# Fitting a minibinder to a Knr4/Smi1-like protein, swap by swap

A tryptophan sat on a loop of the target, with a tyrosine and a glutamate close by in the same stretch of chain. The target was a bacterial Knr4/Smi1-like domain-containing protein, and its partner was a helical minibinder of 71 residues. All structures and binding effects here were model predictions, so experiments might show something different.

Target sequence: MQENKFRPESYRECKMCNIDLGKYHDRIKAAYEASAFTEGIRPETEGDIKKFEANYASIPSDYRWLLLNLGGCYLAEPWIFDLKELEENYTIFEEAYEEYMSECEHGPAFPVGGLGDGSIVFIDLESGKVRGYNNDYSDLEEIAESFSELILDLVEQVESFS

Starting binder: MTAKDQLLISQARVVLGRYGYPDKSREALEAKDKGDGVREYLIEIVDEVLAEAEDPDARAALTILRAKIAA

Here is the predicted structure of the unmutated complex.
Amino acid sequence: MQENKFRPESYRECKMCNIDLGKYHDRIKAAYEASAFTEGIRPETEGDIKKFEANYASIPSDYRWLLLNLGGCYLAEPWIFDLKELEENYTIFEEAYEEYMSECEHGPAFPVGGLGDGSIVFIDLESGKVRGYNNDYSDLEEIAESFSELILDLVEQVESFS
Amino acid sequence: MTAKDQLLISQARVVLGRYGYPDKSREALEAKDKGDGVREYLIEIVDEVLAEAEDPDARAALTILRAKIAA
Repeated sequence: MQENKFRPESYRECKMCNIDLGKYHDRIKAAYEASAFTEGIRPETEGDIKKFEANYASIPSDYRWLLLNLGGCYLAEPWIFDLKELEENYTIFEEAYEEYMSECEHGPAFPVGGLGDGSIVFIDLESGKVRGYNNDYSDLEEIAESFSELILDLVEQVESFS
Repeated sequence: MTAKDQLLISQARVVLGRYGYPDKSREALEAKDKGDGVREYLIEIVDEVLAEAEDPDARAALTILRAKIAA
């Protein structure tokens, strides 16, 4: 019991482990506007997010905030899925990650984005860390200490050119 | 290589990877070794993909990316 690596409530609801992205809303928005490649800022609706969550899984709170306020994030690598991309990739990731888990000891994960080499970027729900998994190479990569830290790092990369 | 060039490499990798060109995305990382030729190398990769890409969303994103690299 005490060595159970799976403690969803404790980790998924640990607000003290995450940066509050809401405090940075205007700064993140400015970075999106400076770097939009195609669609710009496209916030998701609460209804569409709730529909996804009813069909698949609860979206981690800082990612959910991003989707509701700004949508997907395409500032730099890794990119962060909008809700459509998340739905398209969720089952693919779940199947690939479960196959990976059969060979390794890993807790539950939530997919959030991609890397150019085809890796899927995910939140390790036990630790809150952001990692990448490349199904073609069965390789795991450490990306950030948390989702919120990743978003601010992407913003800082864009800001370094202003 | 400038910080702007590093961001352009990363953004090229985002567009290429997001739209299903992971081999080209891997090639784009090699731009960091091109010295003054970073942008020219990235444009060559983008143009190679534009020559064959049929997805309108991919083409639109690559066109915008190309303009940013060339500016």

Helix 1 of the binder supplied most of the starting interface. Its Lys4 and Leu7 rested on the target's Phe161, while its Ser10, Gln11, Arg13, Val14 and Arg18 met the target loop running from Tyr74 to that tryptophan, Trp79. Helix 2 reached the target's Gly116 and Asp117, and helices 1 and 4 both touched the target's Phe37.

A script chose the swaps and applied them to the best design so far. Only improvements were carried forward.

## 1. K4W/S10K

The binder was modified through K4W/S10K, and its predicted affinity fell sharply. In helix 1, Lys4 had leaned on the target's Phe161, and Ser10 had hydrogen-bonded to the backbone of the target's Glu77. The variant could not be placed reliably on the target. A long lysine may have fitted poorly where a small serine approached the backbone, but the bulky tryptophan could also have been responsible.

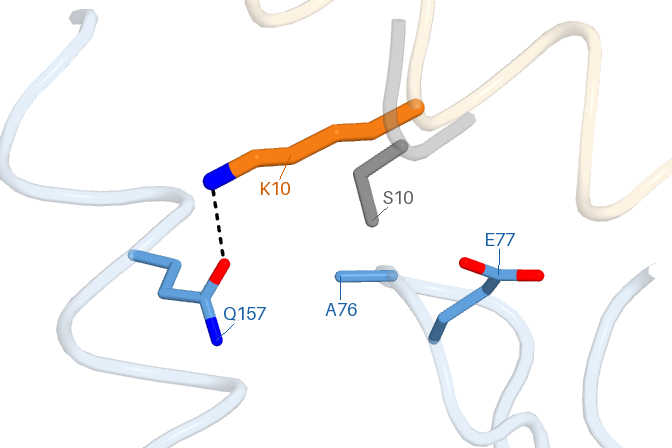
S10K, with the old side chain in gray, the new one in orange and the target's Ala76, Glu77 and Gln157 in blue. In every panel, a dashed line is a polar contact in that particular model; the description keeps to bonds found in a majority of the models.

## 2. R18K/P22Q

So, R18K/P22Q versus the best design so far: the two were predicted to bind about equally. The binder's Lys18 kept arginine's salt bridge to the target's Glu85 and its packing on Tyr74, but lost the Tyr74 hydrogen bond and the Trp79 contact. In helix 2, Gln22 only grazed the target, as proline had. The binder's Lys4 also gained a hydrogen bond to the target's Phe161 backbone. Keeping the positive charge at position 18 may have cushioned the losses.

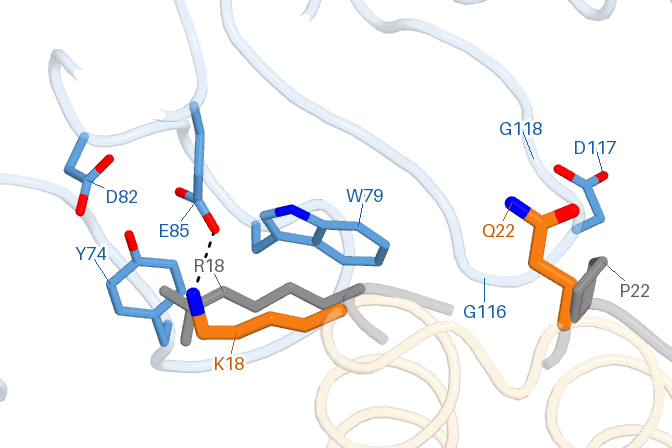
R18K/P22Q with the target's Tyr74, Trp79, Glu85 and Gly116 to Gly118.

## 3. R26N/T63R

The predicted verdict on R26N/T63R was a better binder. In helix 2, Arg26 had packed against the target's Asp117, which the shorter asparagine merely brushed. Position 63, in helix 4, made no lasting target contact before or after. The contacts did not explain the gain, and neither swap could be credited alone. Both were carried forward.

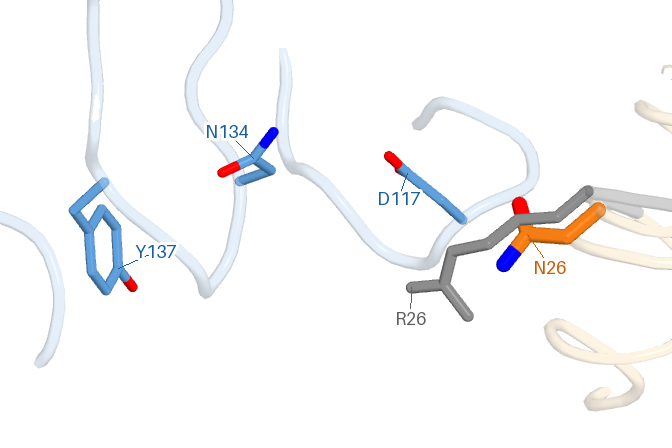
R26N with the target's Asp117, Asn134 and Tyr137.

## 4. R13G/S25H

With R13G/S25H, the binder was predicted to grip the target far worse. Glycine removed the salt bridge between the binder's Arg13 and the target's Glu77, although His25, in helix 2, formed its own hydrogen bond to that glutamate. The binder's Tyr19 and Pro22 also lost their respective contacts with the target's Glu39 and Asp117. The missing charge, glycine's tendency to loosen helices and histidine's bulk were all plausible causes.

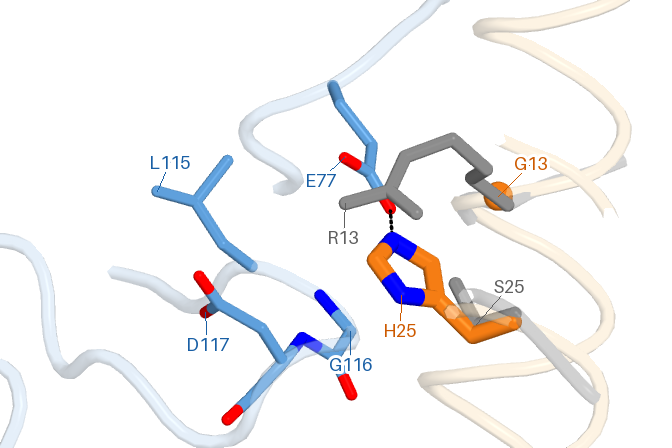
R13G/S25H with the target's Glu77, Leu115, Gly116 and Asp117.

## 5. K68I

As for K68I, it greatly weakened the modelled affinity. Lys68, in helix 4, had only skimmed the target's Ser35 and Phe37. Isoleucine packed against Phe37, and the binder's Leu65 joined it there. Extra hydrophobic contact with an aromatic ring would ordinarily look helpful, so the contacts left this loss unexplained.

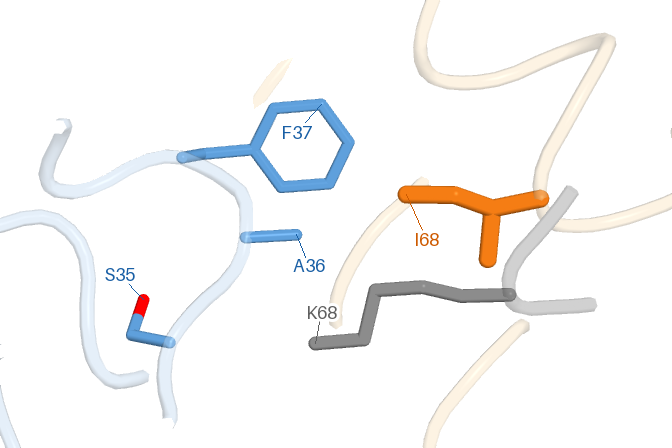
K68I with the target's Ser35, Ala36 and Phe37.

## 6. S10M/R18M

After S10M/R18M, computed binding was far worse than that of the best design so far. The binder's Arg18 had formed salt bridges with the target's Glu39 and Glu85, hydrogen-bonded to Tyr74, and lain against Tyr74 and Trp79. Methionine could replace neither that charge nor the hydroxyl of the binder's Ser10. No dependable bound arrangement emerged, perhaps because helix 1 lost these polar attachments together.

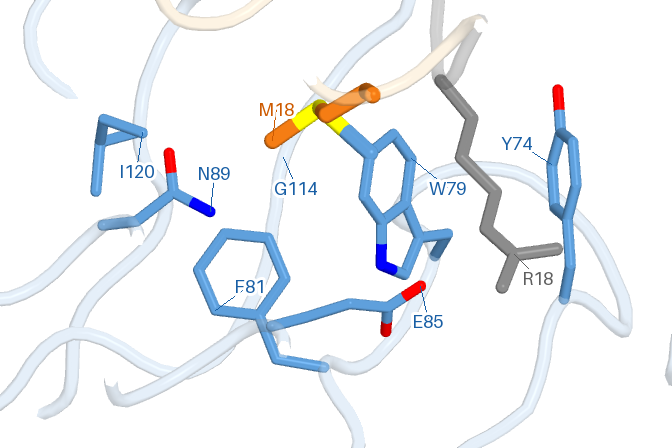
R18M among target residues including Tyr74, Trp79 and Glu85.

## 7. R13F

This variant changed the binder through R13F alone, and its predicted affinity dropped steeply. The binder's Arg13 had both packed against the target's Glu77 and paired with its charge. With phenylalanine there, the binder's position on the target became uncertain. An uncharged, rigid ring was probably a poor partner for the carboxylate.

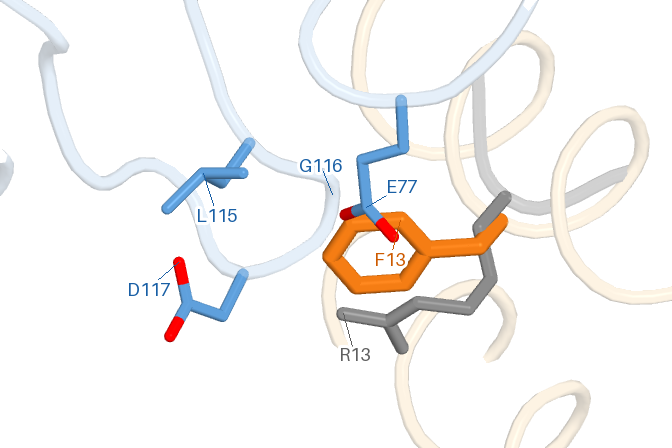
R13F, laid onto the earlier design's pose, with the target's Glu77 and Leu115 to Asp117.

## 8. A3S

Set against the best design so far, the A3S variant was expected to bind about the same. Near the start of helix 1, neither alanine nor serine held a steady contact with the target. The binder's Leu65 and Lys68 picked up packing on the target's Phe37, with no evident benefit.

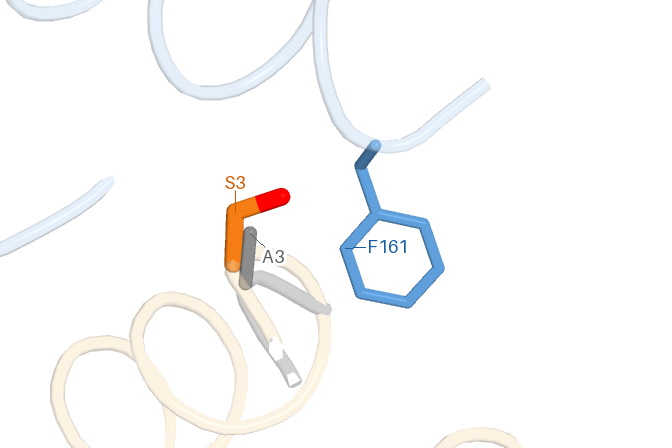
A3S with the target's Phe161.

## 9. R18E/L65I

For R18E/L65I, the prediction was a much worse binder. Glutamate put a negative charge where the binder's Arg18 had bridged the target's Glu39 and Glu85, and no trustworthy pose was found. Repulsion was a likely cause. Leu65, in helix 4, had only lightly touched the target's Phe37, but a contribution from its swap could not be excluded.

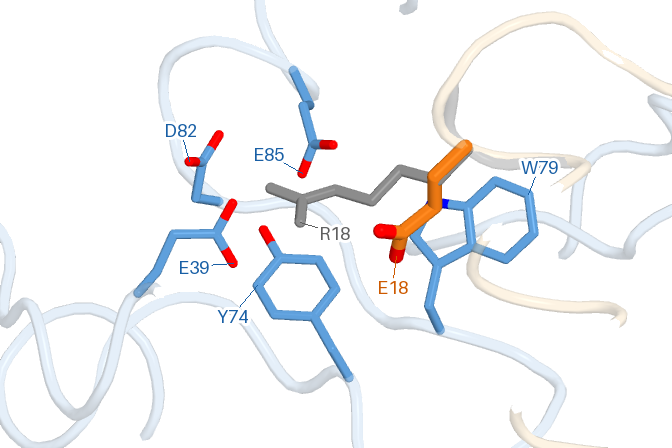
R18E, laid onto the earlier design's pose, with the target's Glu39, Tyr74, Trp79, Asp82 and Glu85.

## 10. V14I

With V14I, the binder's modelled grip was far weaker. Val14, in helix 1, had nestled against the target's Ala76, Glu77 and Trp79. Isoleucine, just one carbon larger, traded Glu77 for Tyr74. The binder's Gln11 gained a hydrogen bond to the Tyr74 backbone, while its Leu7 came off the target's Gln157. This suggested a snug spot where a little extra bulk could shift the helix.

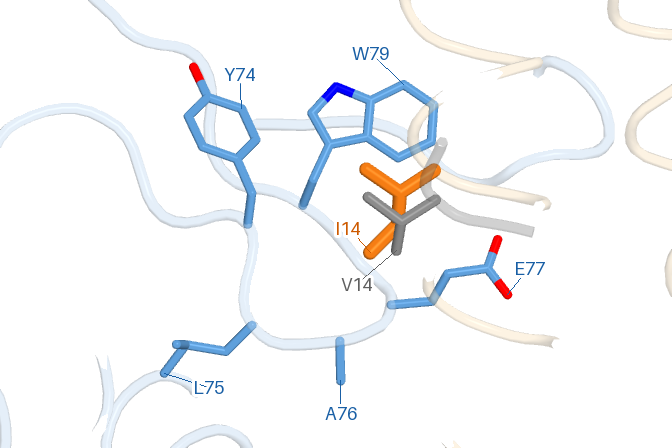
V14I with the target's Tyr74, Ala76, Glu77 and Trp79.

## 11. K68E

The K68E swap improved predicted affinity for the target. Where the binder's Lys68 had made only glancing contact, glutamate settled against the target's Ala36 and Phe37, and the binder's Leu65 also packed on Phe37. Since K68I had likewise removed the positive charge and added Phe37 contacts, the benefit may have come from reaching Ala36 or from the negative charge itself. K68E was carried forward.

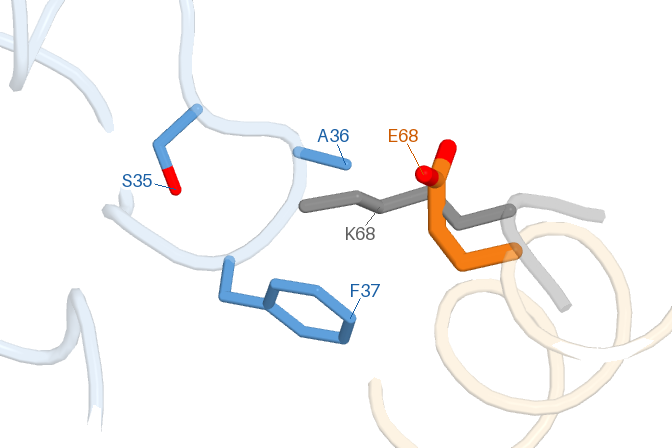
K68E with the target's Ser35, Ala36 and Phe37.

## 12. Q11V

Predicted binding after Q11V was much poorer than that of the best design so far. Gln11, in helix 1, had both touched the target's Phe37 and hydrogen-bonded to the backbone of its Leu75. Valine kept the ring contact but had no polar group for the bond, and the binder's Val15 slipped off Phe37. The glutamine probably helped hold the helix in register.

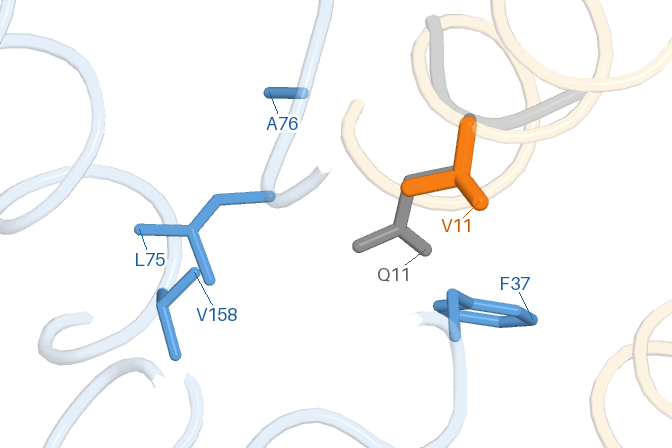
Q11V with the target's Phe37, Leu75, Ala76 and Val158.

## 13. R13M

The binder was altered through R13M, and its computed affinity fell a long way. Methionine still lay against the target's Glu77 but could not form arginine's salt bridge. The binder's Ser25 also lost its hydrogen bond to the target's Gly116 backbone. A long, flexible side chain was apparently insufficient without the charge.

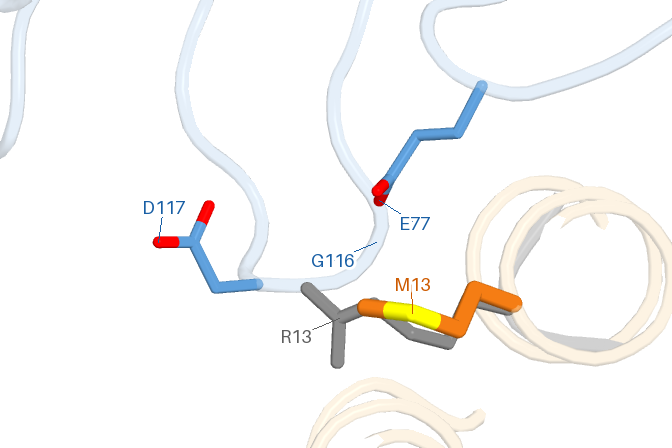
R13M with the target's Glu77, Gly116 and Asp117.

## 14. S25G

So, S25G versus the best design so far: the variant was predicted to bind tighter. Ser25, in helix 2, had packed on the target's Gly116 and hydrogen-bonded to its backbone. Glycine scarcely reached that residue, but the binder's Arg13 now packed against it. Removing the serine side chain may have made room for the arginine, outweighing the lost bond. S25G was carried forward.

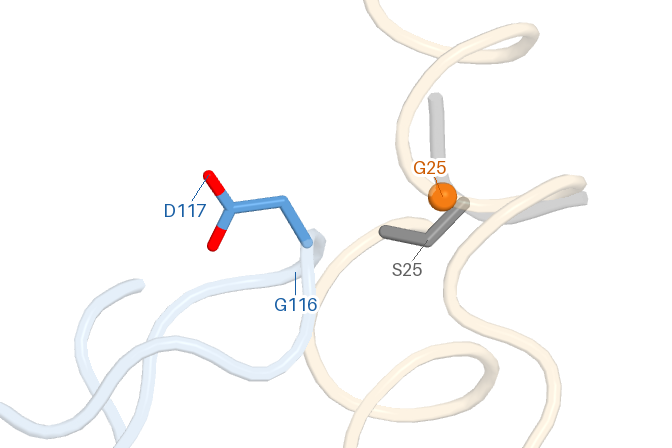
S25G with the target's Gly116 and Asp117.

## 15. Y19R

The computed verdict on Y19R was a roughly neutral change. In helix 1, tyrosine's hydrogen bond to the target's Glu39 became a salt bridge. The binder's Arg18 already paired with that glutamate, which may have left little for another positive charge to add. Tyr19 stayed.

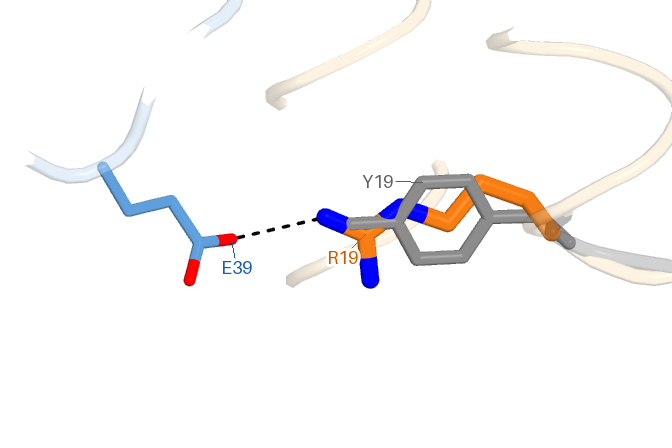
Y19R with the target's Glu39.

## 16. V15E/R18F

With V15E/R18F, the binder was expected to hold the target far less well. Its Val15 had rested on the target's Phe37, and its Arg18 had paired with the target's Glu39 and Glu85. The variant had no convincing placement. A charge beside an aromatic ring and a ring beside two acids were both plausible mismatches, but their effects could not be separated.

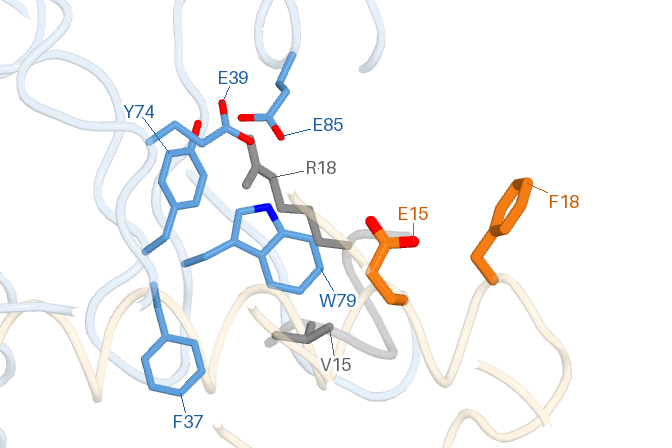
V15E/R18F, laid onto the earlier design's pose, with the target's Phe37, Glu39, Tyr74, Trp79 and Glu85.

## 17. R13I

As for R13I, it severely weakened predicted affinity. Isoleucine still touched the target's Glu77, but arginine's salt bridge and its packing on the target's Gly116 were gone. The binder's Leu7 also lost contact with the target's Val158. As with methionine, hydrophobic contact seemed unable to stand in for the charge pair.

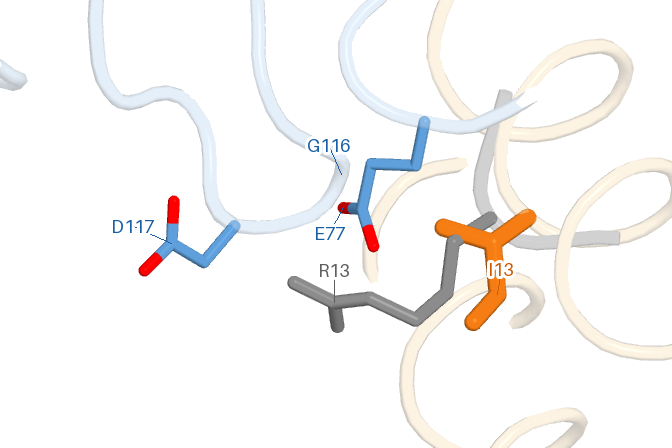
R13I with the target's Glu77, Gly116 and Asp117.

## 18. Q11W/R18V

After Q11W/R18V, modelled binding was worse than that of the best design so far. The binder's Trp11 preserved the hydrogen bond to the target's Leu75 backbone and touched both Phe37 and Phe161. Its Val18 stayed against the target's Tyr74 and Trp79 but gave up arginine's salt bridges and hydrogen bond, and helix 4 lost some packing. Those losses probably outweighed anything the tryptophan offered, though neither swap was tested alone.

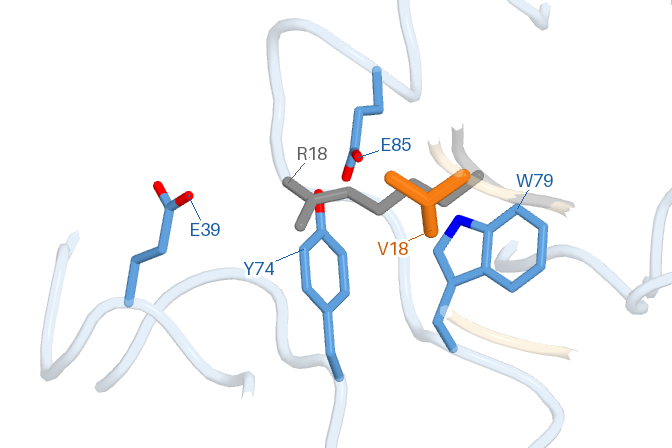
R18V with the target's Glu39, Tyr74, Trp79 and Glu85.

## 19. P22Y

The binder was modified through P22Y, and its predicted affinity held about steady. Pro22, in helix 2, had rested against the target's Asp117. Tyrosine kept that contact and extended to the target's Gly118, suggesting that there was room for a ring but little reward for one. Pro22 stayed.

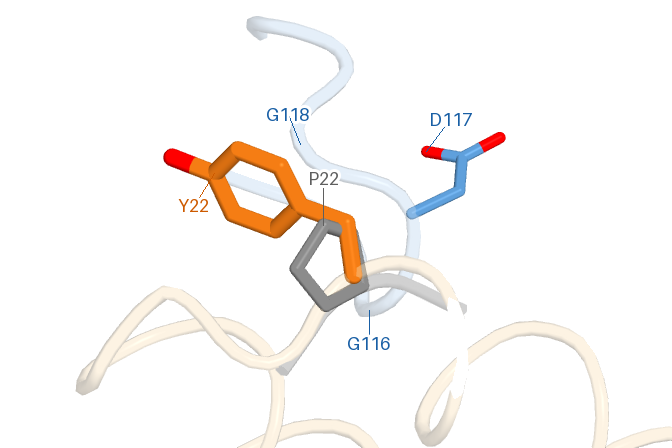
P22Y with the target's Gly116, Asp117 and Gly118.

## What this target wants from a binder

The best design overall was variant 14, which carried S25G/R26N/T63R/K68E. It was predicted to bind far better than the starting design, and its interface was modelled with confidence.

Final binder: MTAKDQLLISQARVVLGRYGYPDKGNEALEAKDKGDGVREYLIEIVDEVLAEAEDPDARAALRILRAEIAA

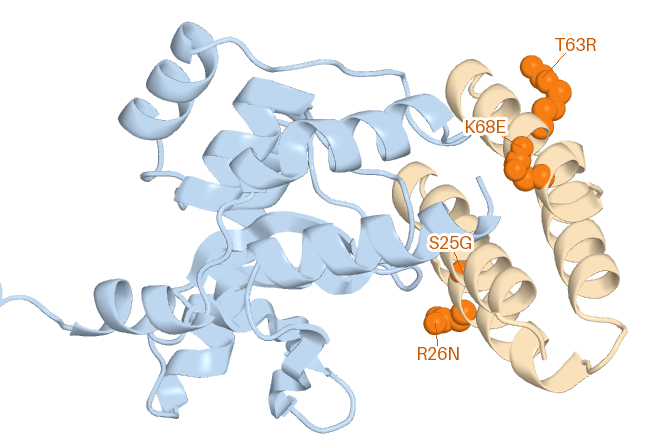
The whole final complex, with the target in pale blue, the binder in pale orange and the side chains that differ from the start as orange spheres.

Above all, the predictions favored keeping helix 1 matched to the target's acidic and aromatic residues. Binder position 13 called for arginine against the target's Glu77, since phenylalanine, methionine and isoleucine each cost a great deal on their own. Position 18 appeared to want a long, positive side chain that could lie along the target's Tyr74 and Trp79 and reach Glu39 and Glu85. Lysine was tolerated, while variants with neutral or acidic replacements lost ground, although each carried a second swap.

Nearby, the predictions favored a precise fit: valine over the larger isoleucine at binder position 14, and a side chain at position 11 able to hydrogen-bond to the target's Leu75 backbone. The binder's Lys4, Ser10 and Val15 looked worth keeping, but were only changed in paired swaps. Its Leu7, which packed on the target's Gln157, Val158 and Phe161, went untested.

The predicted gains came from helices 2 and 4: glycine at position 25 beside the target's Gly116, glutamate at position 68 against the target's Ala36 and Phe37, and the unexplained R26N/T63R pair. Binder positions 3, 19 and 22 tolerated the swaps tried. The changes to avoid were removing the positive charges at 13 and 18, crowding position 14, losing the backbone hydrogen bond from 11 and placing isoleucine at 68. Extra contacts alone were no assurance of better predicted binding.